Interviewer: The target is a PHD finger family protein / bromo-adjacent (BAH) domain-containing protein from Apioideae, possibly just one domain of it.

Target sequence: MSNTRNRKHNPDFYSLGGSGEIVRAGDCVLLKPSQPDKEPYVARVQKIKTDTRGNVMVTVRWYYRPEEASGGRRKFHGVKELFLSDHYDTQSAKTIEGKCIVHSFEDYTKLEHVGAADYYSRFEYKARTKKITPVRVAVYCKCEMPYNPDYLMMQCDDCKGWFHPHCLKMTIAEAKQLNNYVCDKCSS

Starting minibinder: VRIQESPAERIMKKAKDANKEELEEMLAILQEQLKVMEEDGFDDEDEIKELKKMIEELKKKLQ

Here is the predicted structure of the unmutated complex.
Amino acid sequence: MSNTRNRKHNPDFYSLGGSGEIVRAGDCVLLKPSQPDKEPYVARVQKIKTDTRGNVMVTVRWYYRPEEASGGRRKFHGVKELFLSDHYDTQSAKTIEGKCIVHSFEDYTKLEHVGAADYYSRFEYKARTKKITPVRVAVYCKCEMPYNPDYLMMQCDDCKGWFHPHCLKMTIAEAKQLNNYVCDKCSS
Amino acid sequence: VRIQESPAERIMKKAKDANKEELEEMLAILQEQLKVMEEDGFDDEDEIKELKKMIEELKKKLQ
């Protein structure tokens, strides 16, 4: 059955050849990197369509890894952190290697198990202007850095602030052995 | 003291009951985290040391 000239045939989903997993608009996916030793690209699928030759194509919105953005990776960026960009593109669906989940930051920090396909985003990156938003987020510890979920923190019993053992010249083992912790500000 | 654990610490809690396939996935995750920490030149020697211990523990379980 052929489409009319006013409508393209746009499939509702794409089935991954290896796994049989189903990709739909709104899903996040891993795409084949330009070099085999690089990490896959990450994108949100906006739309699935067929080109004039019958190839399945996806319109995507890219996530950038911090090292891919202007300014590079900062110490507060976690390993699984991504920036949602304003960069849209079209890719062959055949380049999709798998599905992933890009969580909100709040949901990511609550995961009981972080798997290989779990990512998160709390910043947006405007690729043309090279700006990252929001400009201000909550900061913690005397270092006044945003929370990096890859690093353990301990809470002050008085002010309920969060502190890195490293910033206090304390090992992780020492921090875990404390019954109580009161920060310098609260102790003075 | 109240601690906010990292994903690596949560992985190690689950590793004692993990099968071989799960252990291999956990190891890959920790190795990626180590790679990022070392490539970024972080000063946190204790964090890197702890992560390396976790990686060695998983490797022992896979032997």

Designer: Every structure and binding outcome here is predicted from a modelled interface, not measured.

Interviewer: How does the first round go, with E9D in the binder's helix 1?

Designer: Predicted binding is unchanged. Glu9 forms a salt bridge with the target's Lys176, and the shorter aspartate keeps both the charge and the bridge. The starting design remains the baseline.

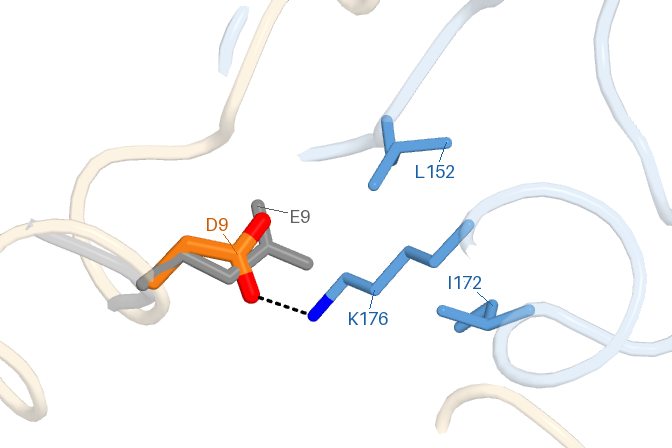
E9D, with the old side chain gray, the new one orange, and target residues Leu152, Ile172 and Lys176 blue. In every panel, a dashed line is a polar contact in that particular model; only those that persist from model to model count as bonds in the text.

Interviewer: And R10P, next door?

Designer: It ranks far lower. Arg10 hydrogen-bonds to the backbone of target Leu111 and rests against Glu112, whereas the proline variant cannot be placed reliably. Proline lacks a backbone amide hydrogen, so it probably disrupts the helix here.

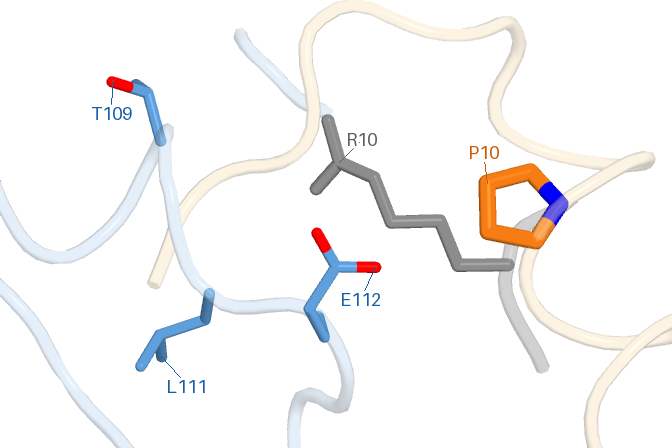
R10P laid onto the earlier design's pose, beside target Thr109, Leu111 and Glu112.

Interviewer: What about V1Q, at the tip of the opening loop?

Designer: Predicted affinity is lower. Val1 touches target Leu178 and makes backbone hydrogen bonds with Leu178 and Asn179. The polar glutamine only leans on Asn179, suggesting a less securely held tip.

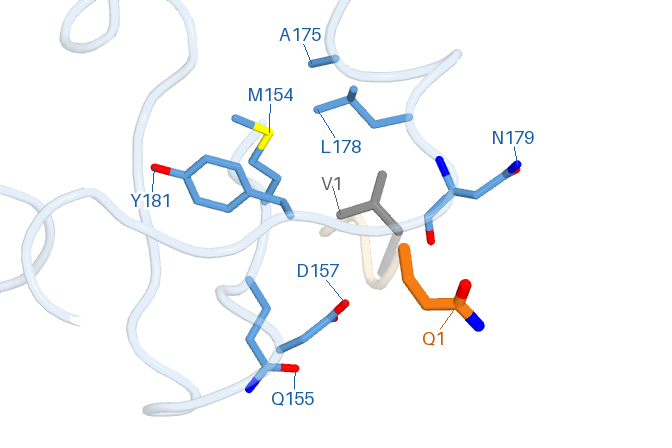
V1Q near target Met154, Leu178 and Asn179.

Interviewer: And V1G?

Designer: That also ranks lower. Glycine keeps the backbone bond to target Asn179 but loses Leu178, and binder Arg2 no longer nestles against target Gln155. Valine's side chain may help position the backbone.

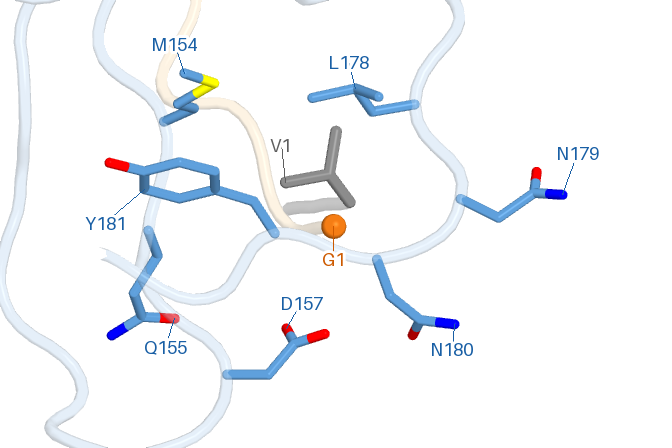
V1G with target Gln155, Leu178 and Asn179.

Interviewer: What does V36W do in helix 2?

Designer: Predicted binding is greatly reduced. Tryptophan retains valine's contacts with target Arg73 and Val79 and reaches Glu67, but binder Gln33 loses touch with Val79. The large ring may keep the helix from settling.

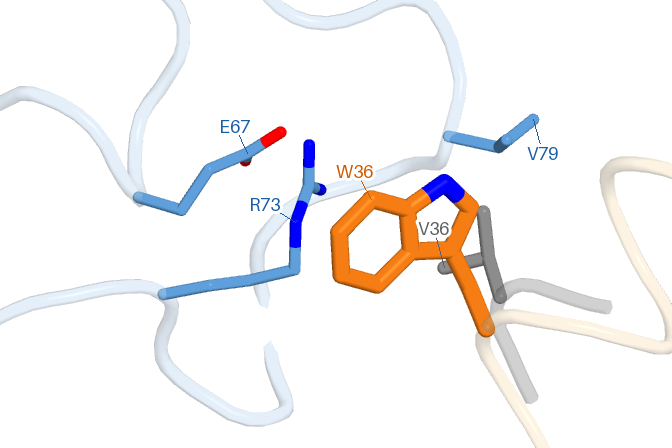
V36W among target Glu67, Arg73 and Val79.

Interviewer: How does D46H fare in helix 3?

Designer: It ranks lower. Asp46 touches target Thr171 and hydrogen-bonds to the Ile172 backbone; histidine meets target His166 instead. Binder Glu47 and Glu50 also lose Ile172. Despite new contacts elsewhere, the likely cost is losing a carboxylate that holds this helix in place.

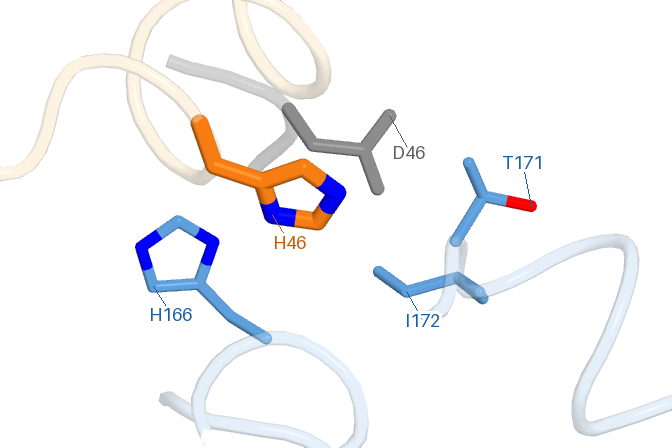
D46H beside target His166, Thr171 and Ile172.

Interviewer: Back in the opening loop, what about I3T?

Designer: Predicted affinity is lower. Both residues contact target Leu152 and Met154, but the smaller, more polar threonine presumably suits those hydrophobic side chains less well.

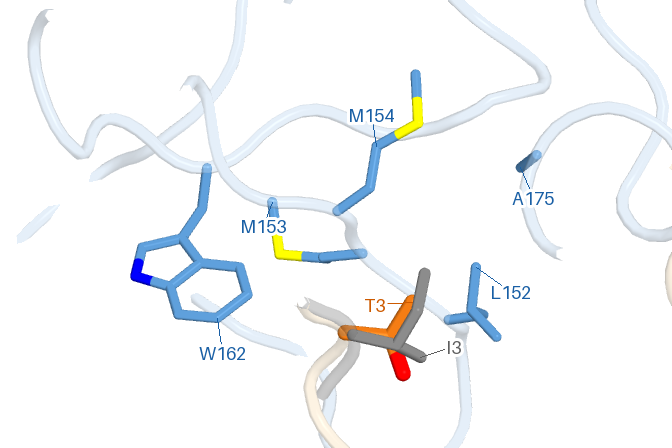
I3T with target Leu152, Met154 and Trp162.

Interviewer: What happens with V1Y?

Designer: Predicted binding is reduced. Tyrosine lies along target Leu178 through Tyr181 and hydrogen-bonds to the Ala175 backbone, but gives up valine's backbone pairing. Glutamine, glycine and tyrosine all lose the backbone bond to Leu178, a plausible common cause.

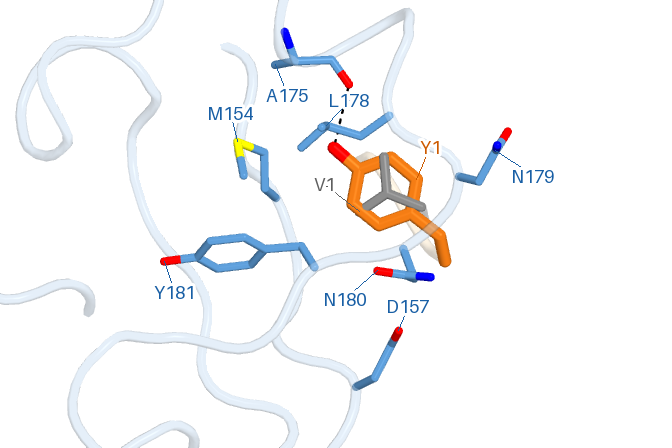
V1Y alongside target Ala175, Leu178, Asn179 and Tyr181.

Interviewer: And P7L, at the start of helix 1?

Designer: It ranks far higher and becomes the baseline. Pro7 touches target Val114. Leucine keeps that contact, adds Asp150, and forms backbone hydrogen bonds with target Pro149 and Asp150. Nearby, binder Ser6 shifts from Asp150 to target Tyr151 and Leu152. Leucine offers a longer hydrophobic side chain and the amide hydrogen proline lacks, and both may contribute.

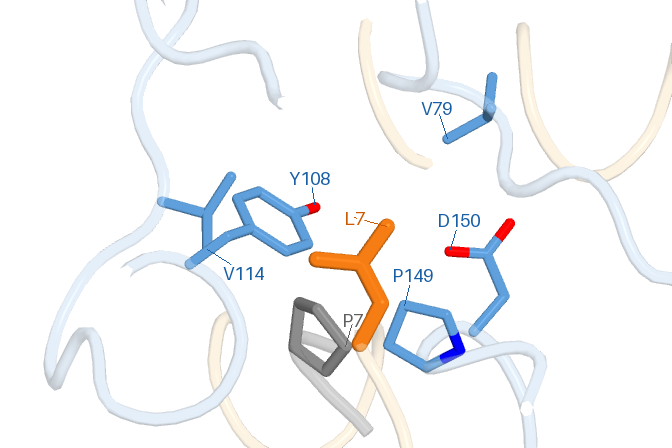
P7L near target Val114, Pro149 and Asp150.

Interviewer: With Leu7 in place, what does D40Y do in helix 2?

Designer: Predicted binding is improved, so this mutation joins the baseline. Both residues contact target Arg73, where an aromatic ring could offer arginine a broad surface. Binder Gln33 and Asp43 gain hydrogen bonds to target Asp150 and His166, respectively, while binder Leu7 loses its bond to Asp150 and Phe42 leaves target Tyr151. The benefit may be partly indirect.

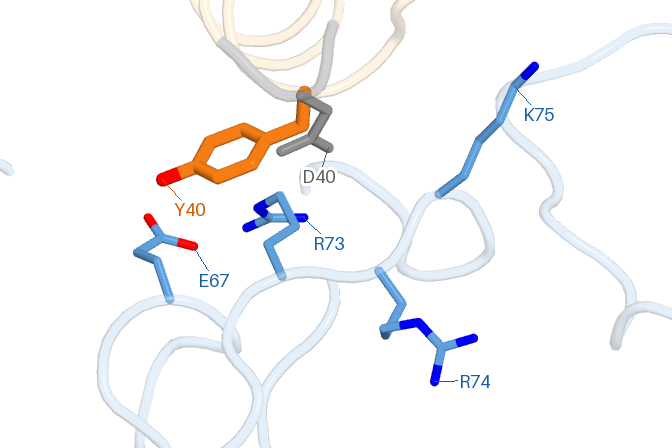
D40Y with target Glu67, Arg73, Arg74 and Lys75.

Interviewer: What about F42M, in the loop after helix 2?

Designer: It ranks about the same, so the baseline stands. Phe42 now has no consistent target partner, and methionine only grazes target Lys75.

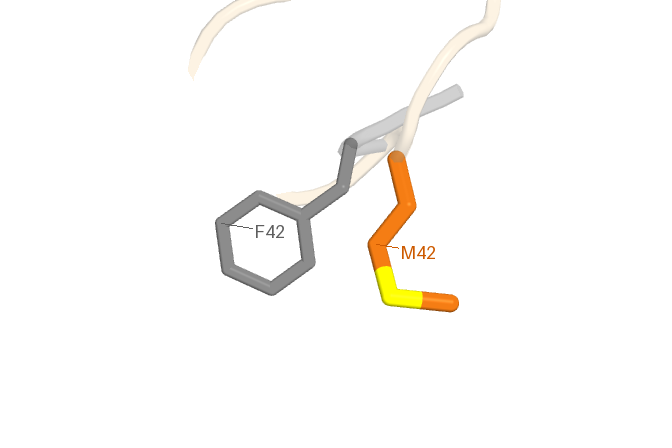
F42M, with no target residue close enough to draw.

Interviewer: And K53R in helix 3?

Designer: Predicted affinity is unchanged, and Lys53 stays. The swap preserves the positive charge, and neither side chain steadily engages the target.

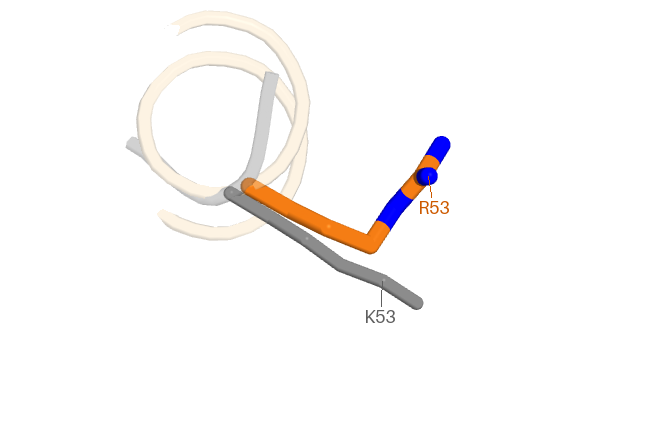
K53R, with no target residue within drawing range.

Interviewer: How does the loop mutation D43N compare?

Designer: It ranks level with the baseline and is not kept. Asp43 touches target His166 and makes a backbone hydrogen bond with it, while asparagine has no lasting contact. That interaction appears dispensable.

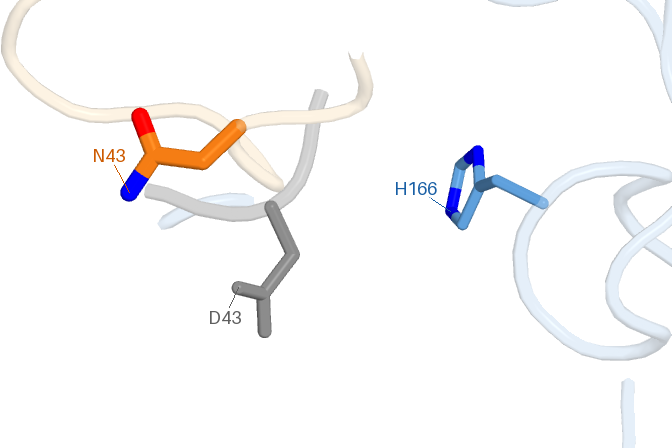
D43N beside target His166.

Interviewer: What comes of Q33Y in helix 2?

Designer: Predicted binding is reduced. Gln33 sits against target Val79 and Asp150 and hydrogen-bonds to the Asp150 backbone. Tyrosine touches both and bonds to Asp150 differently. These contacts don't clearly explain the drop.

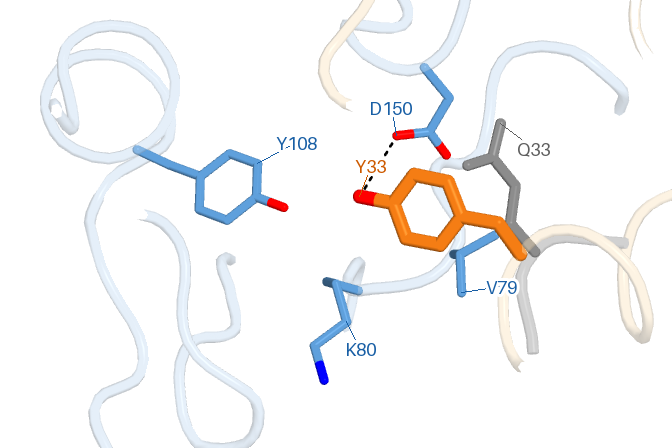
Q33Y among target Val79, Lys80, Tyr108 and Asp150.

Interviewer: And K35Y, on the same helix?

Designer: Predicted binding is unchanged, so Lys35 remains. Neither residue holds a target contact, which presumably leaves the ring little to contribute.

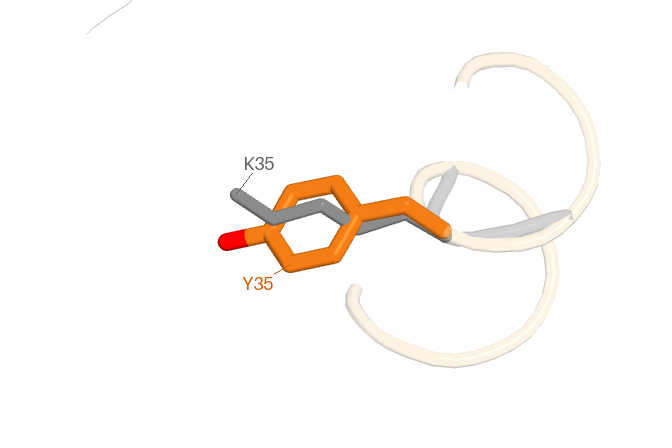
K35Y, with no target residue near enough to show.

Interviewer: Returning to helix 1, what about R10H?

Designer: It ranks about the same, and Arg10 stays. Histidine trades the hydrogen bond to the backbone of target Leu111 for one to that of Glu112, which it also touches. This suggests proline's problem lies in the helix backbone more than in losing arginine.

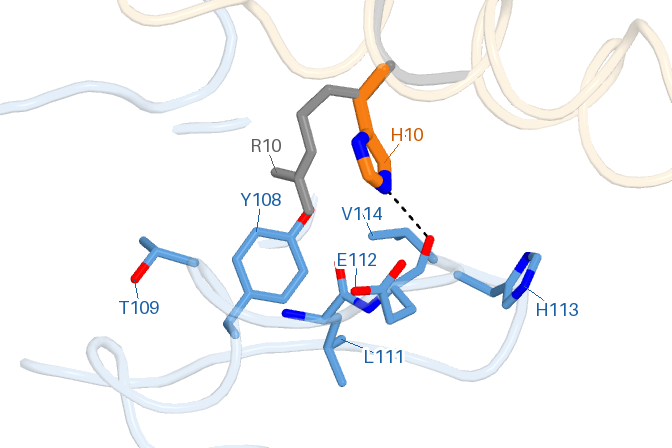
R10H near target Leu111, Glu112 and His113.

Interviewer: How does the Q33W round go?

Designer: Predicted affinity is about the same, leaving Gln33 in place. Tryptophan lacks the hydrogen bond to target Asp150 but still touches it and Val79, and adds Tyr151, which may compensate. Bulk alone is therefore unlikely to explain tyrosine's result.

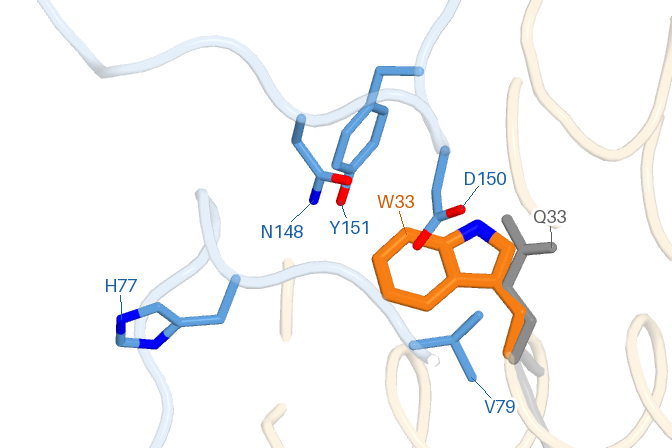
Q33W with target Val79, Asp150 and Tyr151.

Interviewer: And I29V, earlier in helix 2?

Designer: Predicted binding is unchanged, as is the baseline. Ile29 meets target Gly115 and Ala116, while the shorter valine reaches only Gly115. New salt bridges, from binder Glu32 to target Lys80 and binder Lys35 to target Glu39, may offset the loss.

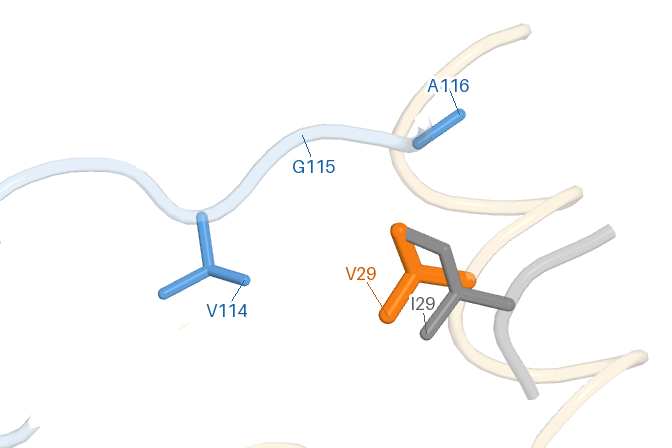
I29V beside target Val114, Gly115 and Ala116.

Interviewer: Which design ranks highest overall?

Designer: The one carrying P7L and D40Y. It ranks far higher than the start, and its interface is predicted with confidence.

Final sequence: VRIQESLAERIMKKAKDANKEELEEMLAILQEQLKVMEEYGFDDEDEIKELKKMIEELKKKLQ

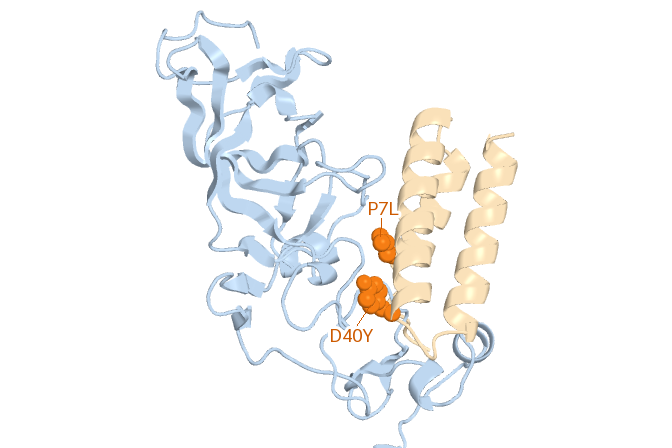
The final complex, with the target pale blue, the binder pale orange, and the P7L and D40Y side chains as orange spheres.

Interviewer: So what does this target want from a binder?

Designer: The predictions favor an opening loop whose backbone pairs with target Met153, Gln155, Leu178 and Asn179, with branched hydrophobic residues at binder positions 1 and 3. They favor leucine at 7, against target Val114 and backbone-bonded to Pro149, and tyrosine at 40 against target Arg73. A compact residue suits position 36, and aspartate suits 46, bonding to the backbone of target Ile172.

Either acid serves at binder position 9, opposite target Lys176, and glutamine or tryptophan at 33. Positions 29, 35, 42, 43 and 53 tolerate the mutations tried. The predictions argue against proline at 10, a bulky ring at 36, tyrosine at 33, histidine at 46, a small polar residue at 3, and changes at 1 that sacrifice backbone pairing.